User: The target is COX assembly mitochondrial protein, from Cricetidae.

Target sequence: MALDPAEQHLRHVEKDVLIPKIMREKARERCAEQVEDFTRCCKDSGILMVVKCRKENSALKDCLTAYYNDPAFYEECKLEYLKEREEFRKTGVPTKKRLQKLPTSM

Starting binder: GILERFEEALKELASKSEKAKALADFVKDHIEEVVEEQEDNEDALELFITRAMEALEKEVEDDEND

Predicted starting complex, target first:
Amino acid sequence: MALDPAEQHLRHVEKDVLIPKIMREKARERCAEQVEDFTRCCKDSGILMVVKCRKENSALKDCLTAYYNDPAFYEECKLEYLKEREEFRKTGVPTKKRLQKLPTSM
Amino acid sequence: GILERFEEALKELASKSEKAKALADFVKDHIEEVVEEQEDNEDALELFITRAMEALEKEVEDDEND
Repeated sequence: MALDPAEQHLRHVEKDVLIPKIMREKARERCAEQVEDFTRCCKDSGILMVVKCRKENSALKDCLTAYYNDPAFYEECKLEYLKEREEFRKTGVPTKKRLQKLPTSM
Repeated sequence: GILERFEEALKELASKSEKAKALADFVKDHIEEVVEEQEDNEDALELFITRAMEALEKEVEDDEND
């Protein structure tokens, strides 16, 4: 939950770049089973993966897409971003996995 | 982006030998099908292409009798 309604207003770069980046990272974590199944198939198949592993890749696509289209998942990722932004504003210490992100601002 | 880099890698592979060209053509044909199937989800496509690039590089390195 955001602490300040005014802080819930998002800049274009936050909406179009930073939050979608969190969503991709989190969705990949949520779909880790599908990622692992696909990766295992690729290692077992070598270059034949381009034929043999399409079902596994499609299952991964379906899992990721379901999260990308889920409004509750978007809100979760948005709240995580806002929490990290507020922590940076208070401490000046950026989250390491997001060092290329824009600085937190009011 | 990633697909363009993969296609350049296939072109470079294809120039090394006739065996490598046949492999590159096979891979290219199937990648085009995956692109059509996955065009709405760049993350799944990107992972597919990344794994295909890794597998392709292995096949080239293992081909010592050209």

Model: All structures and binding effects here are computed predictions, not measurements.

User: Round one swaps Glu33Arg/Glu37Arg/Glu59Asp into the binder. Glu33 and Glu37 form salt bridges with target Arg54, and Glu59 touches target Ile47. What happens?

Model: Predicted affinity decreases sharply, so the start remains the reference. The binder shifts pose: its arginines pair with target Glu84 and Glu25, and Asp59 reaches target Arg11, His12 and Val13. Positive charges facing Arg54 probably disfavor the original fit.

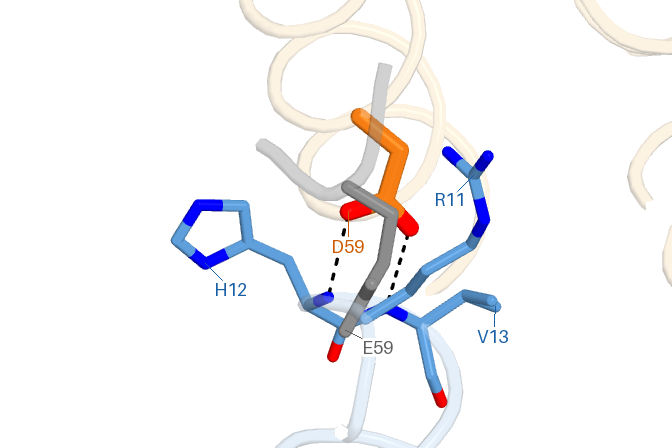
Glu59Asp by target Arg11, His12 and Val13, with the old binder overlaid on the new pose (old side chain gray, new orange, target residues blue). The close-ups each come from a single predicted structure, whose polar contacts are dashed; the text follows the consensus of the predictions, so the two can differ.

User: And His30Tyr/Glu33Lys/Val34Ala? His30 rests on target Val50 and Val51, while Glu33 and Val34 meet target Arg54.

Model: Predicted binding is essentially unchanged, and the reference stays. Tyr30 covers both valines and Arg54, Lys33 grazes Arg54, and Ala34 loses contact. The Glu33 salt bridge seems dispensable here, unless tyrosine compensates.

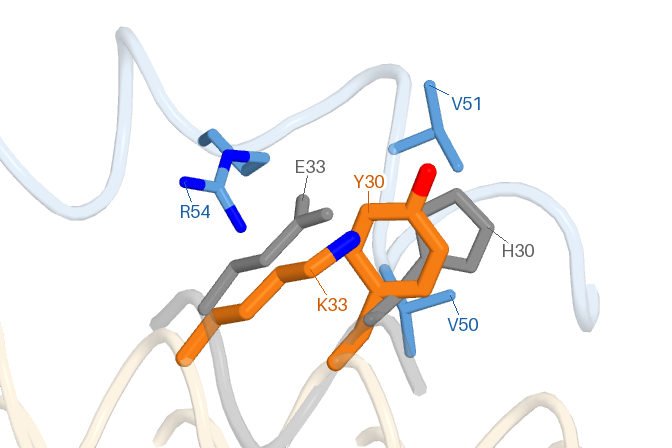
His30Tyr and Glu33Lys with target Val50, Val51 and Arg54.

User: What about Leu47Glu/Phe48Leu/Arg51Val in helix 3? All touch target Phe38. Phe48 also contacts target Met49, Val50, Arg54 and Asn57; Arg51 meets target Cys42 and Met49 and hydrogen-bonds to Thr39.

Model: Predicted binding is greatly reduced, and no reliable pose emerges. Adding charge at a greasy patch while shrinking two neighbors plausibly undermines it.

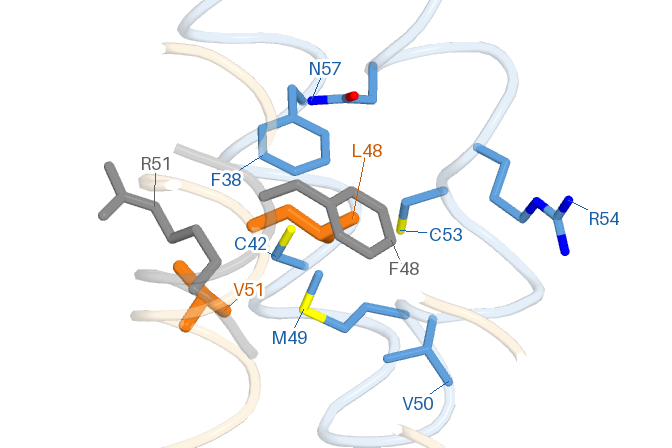
Phe48Leu and Arg51Val overlaid on the reference pose, near target Phe38, Met49 and Val50.

User: Next is Gln38Asn/Ala44Ser/Leu47Met. Gln38 and Ala44's backbone hydrogen-bond to target Asn57, both residues touch target Lys61, and Leu47 lies against target Phe38.

Model: Predicted affinity increases, making this the reference. Asn38 keeps the Asn57 bond, Ser44 stays on Lys61, and Met47 reaches target Arg28, Val35 and Leu60. Flexible methionine may fit between the target's helices better, though no swap is tested alone.

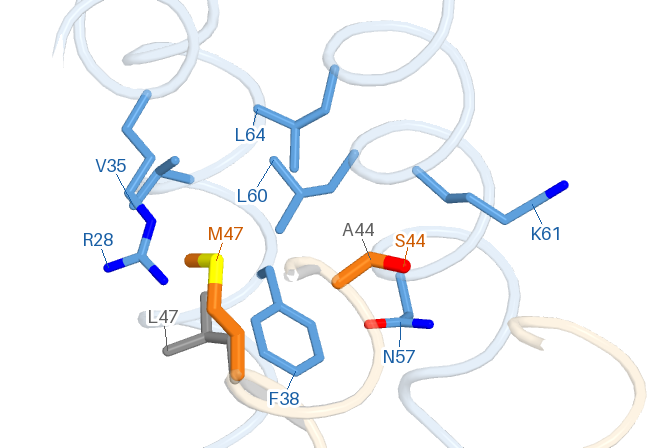
Leu47Met and Ala44Ser among target Arg28, Val35, Leu60 and Lys61.

User: How does Glu33Ile/Arg51Ser/Leu56Ala fare? Glu33 pairs with target Arg54, Arg51 spans target Phe38, Thr39, Cys42 and Met49, and Leu56 touches target Ile47.

Model: Predicted binding is reduced. Ser51 retains only Cys42 and Met49, while Ile33 and Ala56 hardly reach their partners. The shorter side chains probably leave nonpolar surface uncovered.

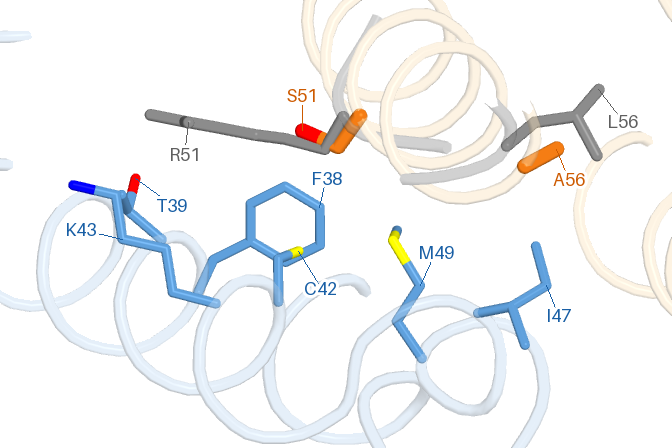
Arg51Ser and Leu56Ala near target Phe38, Cys42, Ile47 and Met49.

User: And Phe26Tyr/Val27Pro/Glu46Lys? Phe26 contacts target Val51, Val27 contacts target Ile47, and Glu46 brushes target Arg28.

Model: This lowers predicted affinity. Tyr26 moves onto target Ile47, Leu48 and Val50, Pro27 keeps Ile47, and Lys46 has no lasting partner. Proline may distort helix 2, and lysine may be unwelcome near the target's arginines.

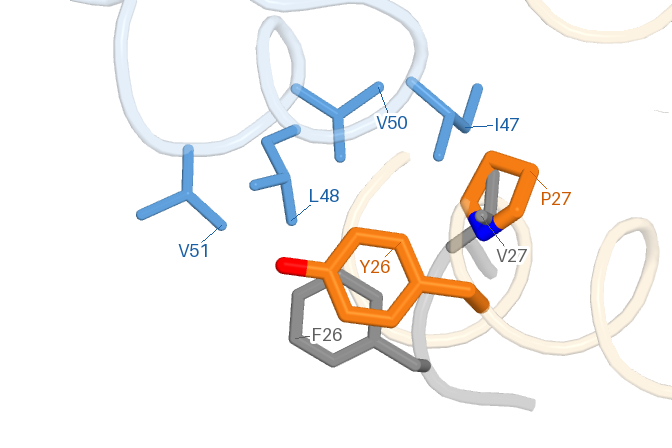
Phe26Tyr and Val27Pro beside target Ile47, Leu48, Val50 and Val51.

User: Consider Val34Gln/Phe48Val/Arg51His. Val34 touches target Arg54; Phe48 covers target Phe38, Met49, Val50 and Asn57; Arg51 spans target Phe38, Thr39, Cys42 and Met49.

Model: Predicted binding holds about level, so the reference stands. Val48 keeps only Phe38, but His51 preserves arginine's contacts, and Gln34 adds a hydrogen bond to Asn57. That gain might offset the lost ring.

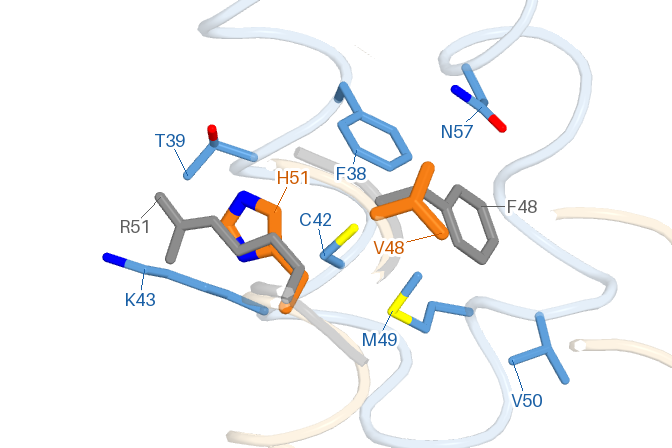
Arg51His and Phe48Val near target Phe38, Thr39, Cys42 and Met49.

User: What does Val27Lys/Ile31Glu/Glu37Leu do? Val27 sits on target Ile47, Ile31 on target Val50, and Glu37 pairs with target Arg54.

Model: Predicted affinity decreases steeply, with no dependable placement of the binder. The likely cause is mismatched chemistry: charges replace nonpolar contacts, and leucine removes a salt bridge.

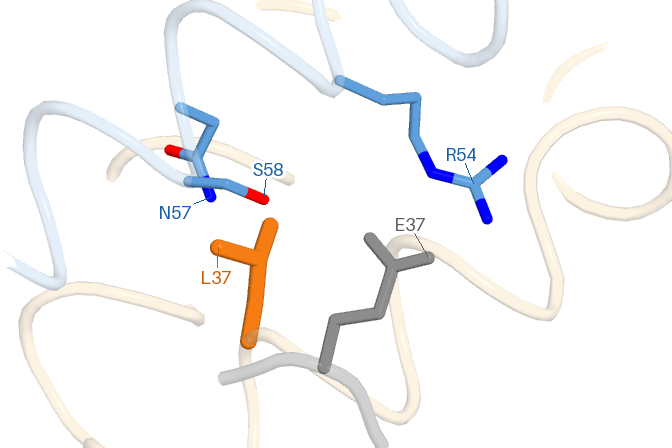
Glu37Leu overlaid on the reference pose, by target Arg54, Asn57 and Ser58.

User: And Glu39Lys/Arg51Met/Glu64Gln? Only Arg51 has steady contacts, with target Phe38, Thr39, Cys42 and Met49.

Model: Predicted binding is improved, and this becomes the reference. Met51 trades Thr39 for target Lys43 and keeps the rest. A long, uncharged side chain probably suits this largely nonpolar patch. Lys39 and Gln64 stay off the interface but could contribute indirectly.

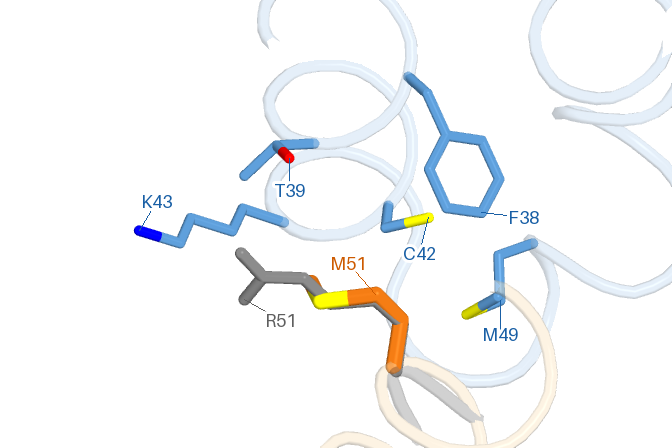
Arg51Met with target Phe38, Thr39, Cys42, Lys43 and Met49.

User: What of Gly1Ser/His30Lys/Ala55Asn? Gly1 has no partner, His30 lies on target Val50 and Val51, and Ala55 on target Gly46 and Ile47.

Model: Predicted affinity increases, and the swaps carry forward. Ser1 remains free, and Lys30 keeps both valines. Asn55 retains alanine's contacts and adds hydrogen bonds to the backbone of target Cys42 and Gly46. Its amide plausibly satisfies exposed backbone where a target helix turns into a loop.

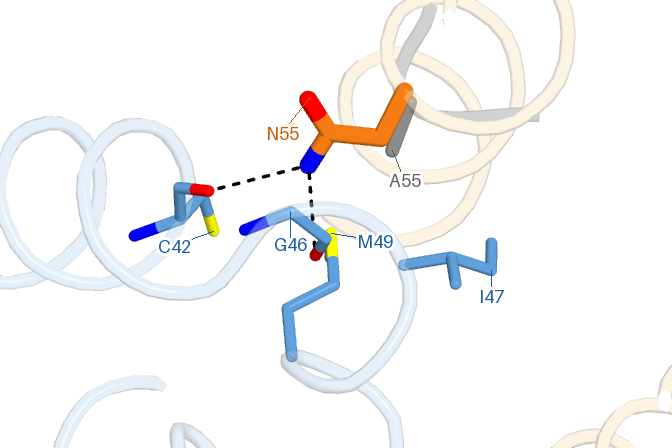
Ala55Asn with target Cys42, Gly46, Ile47 and Met49.

User: Now Ala22Glu/Leu23Ile/Glu33Pro. Ala22 is off the interface, Leu23 skims target Ile47, and Glu33 pairs with target Arg54.

Model: Here predicted binding is reduced. Little changes at 22 and 23, while Pro33 touches Arg54 without a salt bridge. Since lysine was tolerated there, strain from proline in helix 2 may matter more than lost charge.

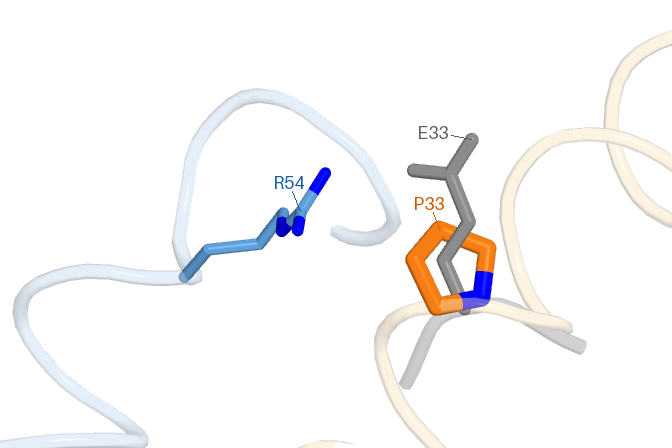
Glu33Pro beside target Arg54.

User: And Ser15Thr/Val27Ile/Glu57Lys? Only Val27 makes steady contact, with target Ile47 and Val50.

Model: Predicted affinity is about the same, and the reference is kept. Ile27 holds Ile47 but not Val50, and the others remain away from the target. Either branched nonpolar residue seems acceptable at 27.

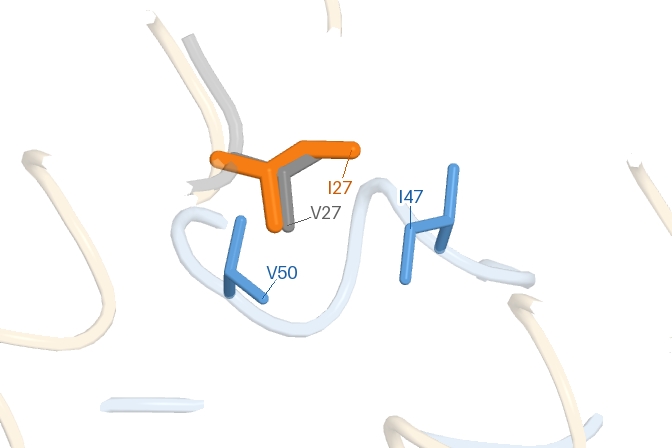
Val27Ile near target Ile47 and Val50.

User: How about Glu18Pro/Lys30Glu/Leu56Phe? Glu18 has no partner, Lys30 covers target Val50 and Val51, and Leu56 meets target Ile47.

Model: Predicted affinity decreases, even though Glu30 keeps the valines and gains a salt bridge with target Arg54. Phe56 scarcely touches Ile47, and Pro18 makes no contact. Poorer packing at 56 or a disturbed helix may outweigh the new pair.

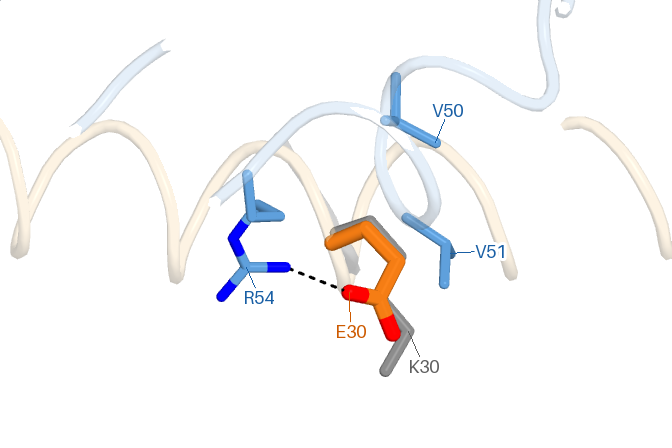
Lys30Glu with target Val50, Val51 and Arg54.

User: Next, Glu46Asp/Leu56Lys/Glu59Gln. Glu46 now forms a salt bridge with target Arg24; Leu56 and Glu59 lean on target Ile47.

Model: Predicted binding is reduced. Asp46 loses the bridge, perhaps being too short, and Lys56 and Gln59 only graze Ile47. Either loss could be responsible.

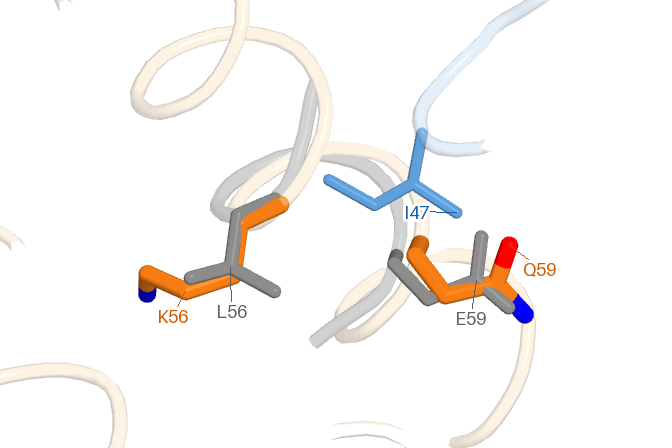
Leu56Lys and Glu59Gln around target Ile47.

User: And Phe26Leu/Glu33Val/Leu56Ala? The old residues contact target Val51, Arg54 and Ile47, respectively.

Model: There is a large decrease in predicted affinity. Leu26 merely brushes target Leu48, and Val33 and Ala56 nearly lose their partners. Binder Ile31, Val34 and Met51 also shed contacts, suggesting a broadly loosened interface.

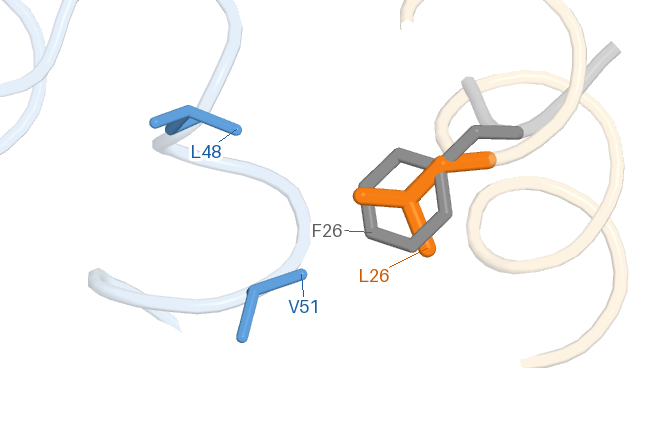
Phe26Leu near target Leu48 and Val51.

User: What about Lys30Ile/Asn38Glu/Phe48Tyr? Lys30 touches target Val50 and Val51, Asn38 hydrogen-bonds to target Asn57, and Phe48 covers target Phe38, Met49, Val50 and Asn57.

Model: Predicted binding is strongly reduced. Ile30 loses Val51, and Glu38 leaves Asn57 for target Lys61. Tyr48 hydrogen-bonds to Val50's backbone, but binder Val27 and Ile31 lose that residue. The added hydroxyl may crowd the site, though its effect is not isolated.

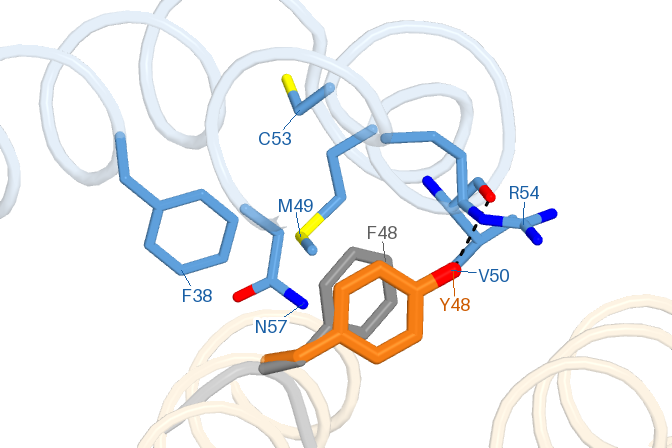
Phe48Tyr among target Phe38, Met49, Val50, Arg54 and Asn57.

User: Which design comes out best?

Model: The round ten reference, carrying Gln38Asn/Ala44Ser/Leu47Met, Glu39Lys/Arg51Met/Glu64Gln and Gly1Ser/His30Lys/Ala55Asn. Its predicted binding is greatly improved over the start, with a confidently modelled interface.

Final binder: SILERFEEALKELASKSEKAKALADFVKDKIEEVVEENKDNEDSLEMFITMAMENLEKEVEDDQND

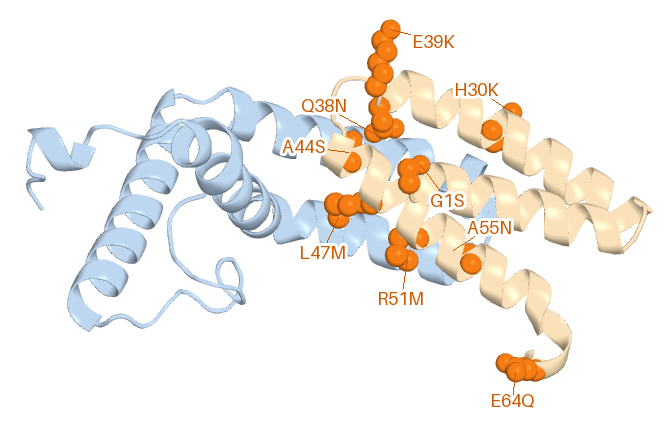
The final complex, with the target pale blue, the binder pale orange and side chains changed from the start as orange spheres.

User: What does this target want from a binder?

Model: The predictions favor nonpolar coverage with polar partners around it, though grouped swaps leave individual credit uncertain. On binder helix 3, they favor methionine at 47 toward target Val35 and Leu60, and methionine at 51 over target Phe38, Cys42 and Met49. Phe48 fits alongside, although valine was tolerated in one combination. Asn55 bonds to target backbone, and Leu56 covers target Ile47; every variant replacing that leucine fares worse.

On helix 2, Phe26, Val27 or Ile27, Lys30 and Ile31 cover target Ile47, Val50 and Val51. Around this patch, the predictions favor binder Glu37 against target Arg54, Asn38 against target Asn57, and Asp43 and Glu46 against target Arg28 and Arg24. Glu33 appears more negotiable.

They disfavor proline in helix 2, charge at 27, 31 or 47, and very small side chains at 51 or 56. An extra salt bridge or hydrogen bond does not ensure higher predicted affinity when nearby packing is lost.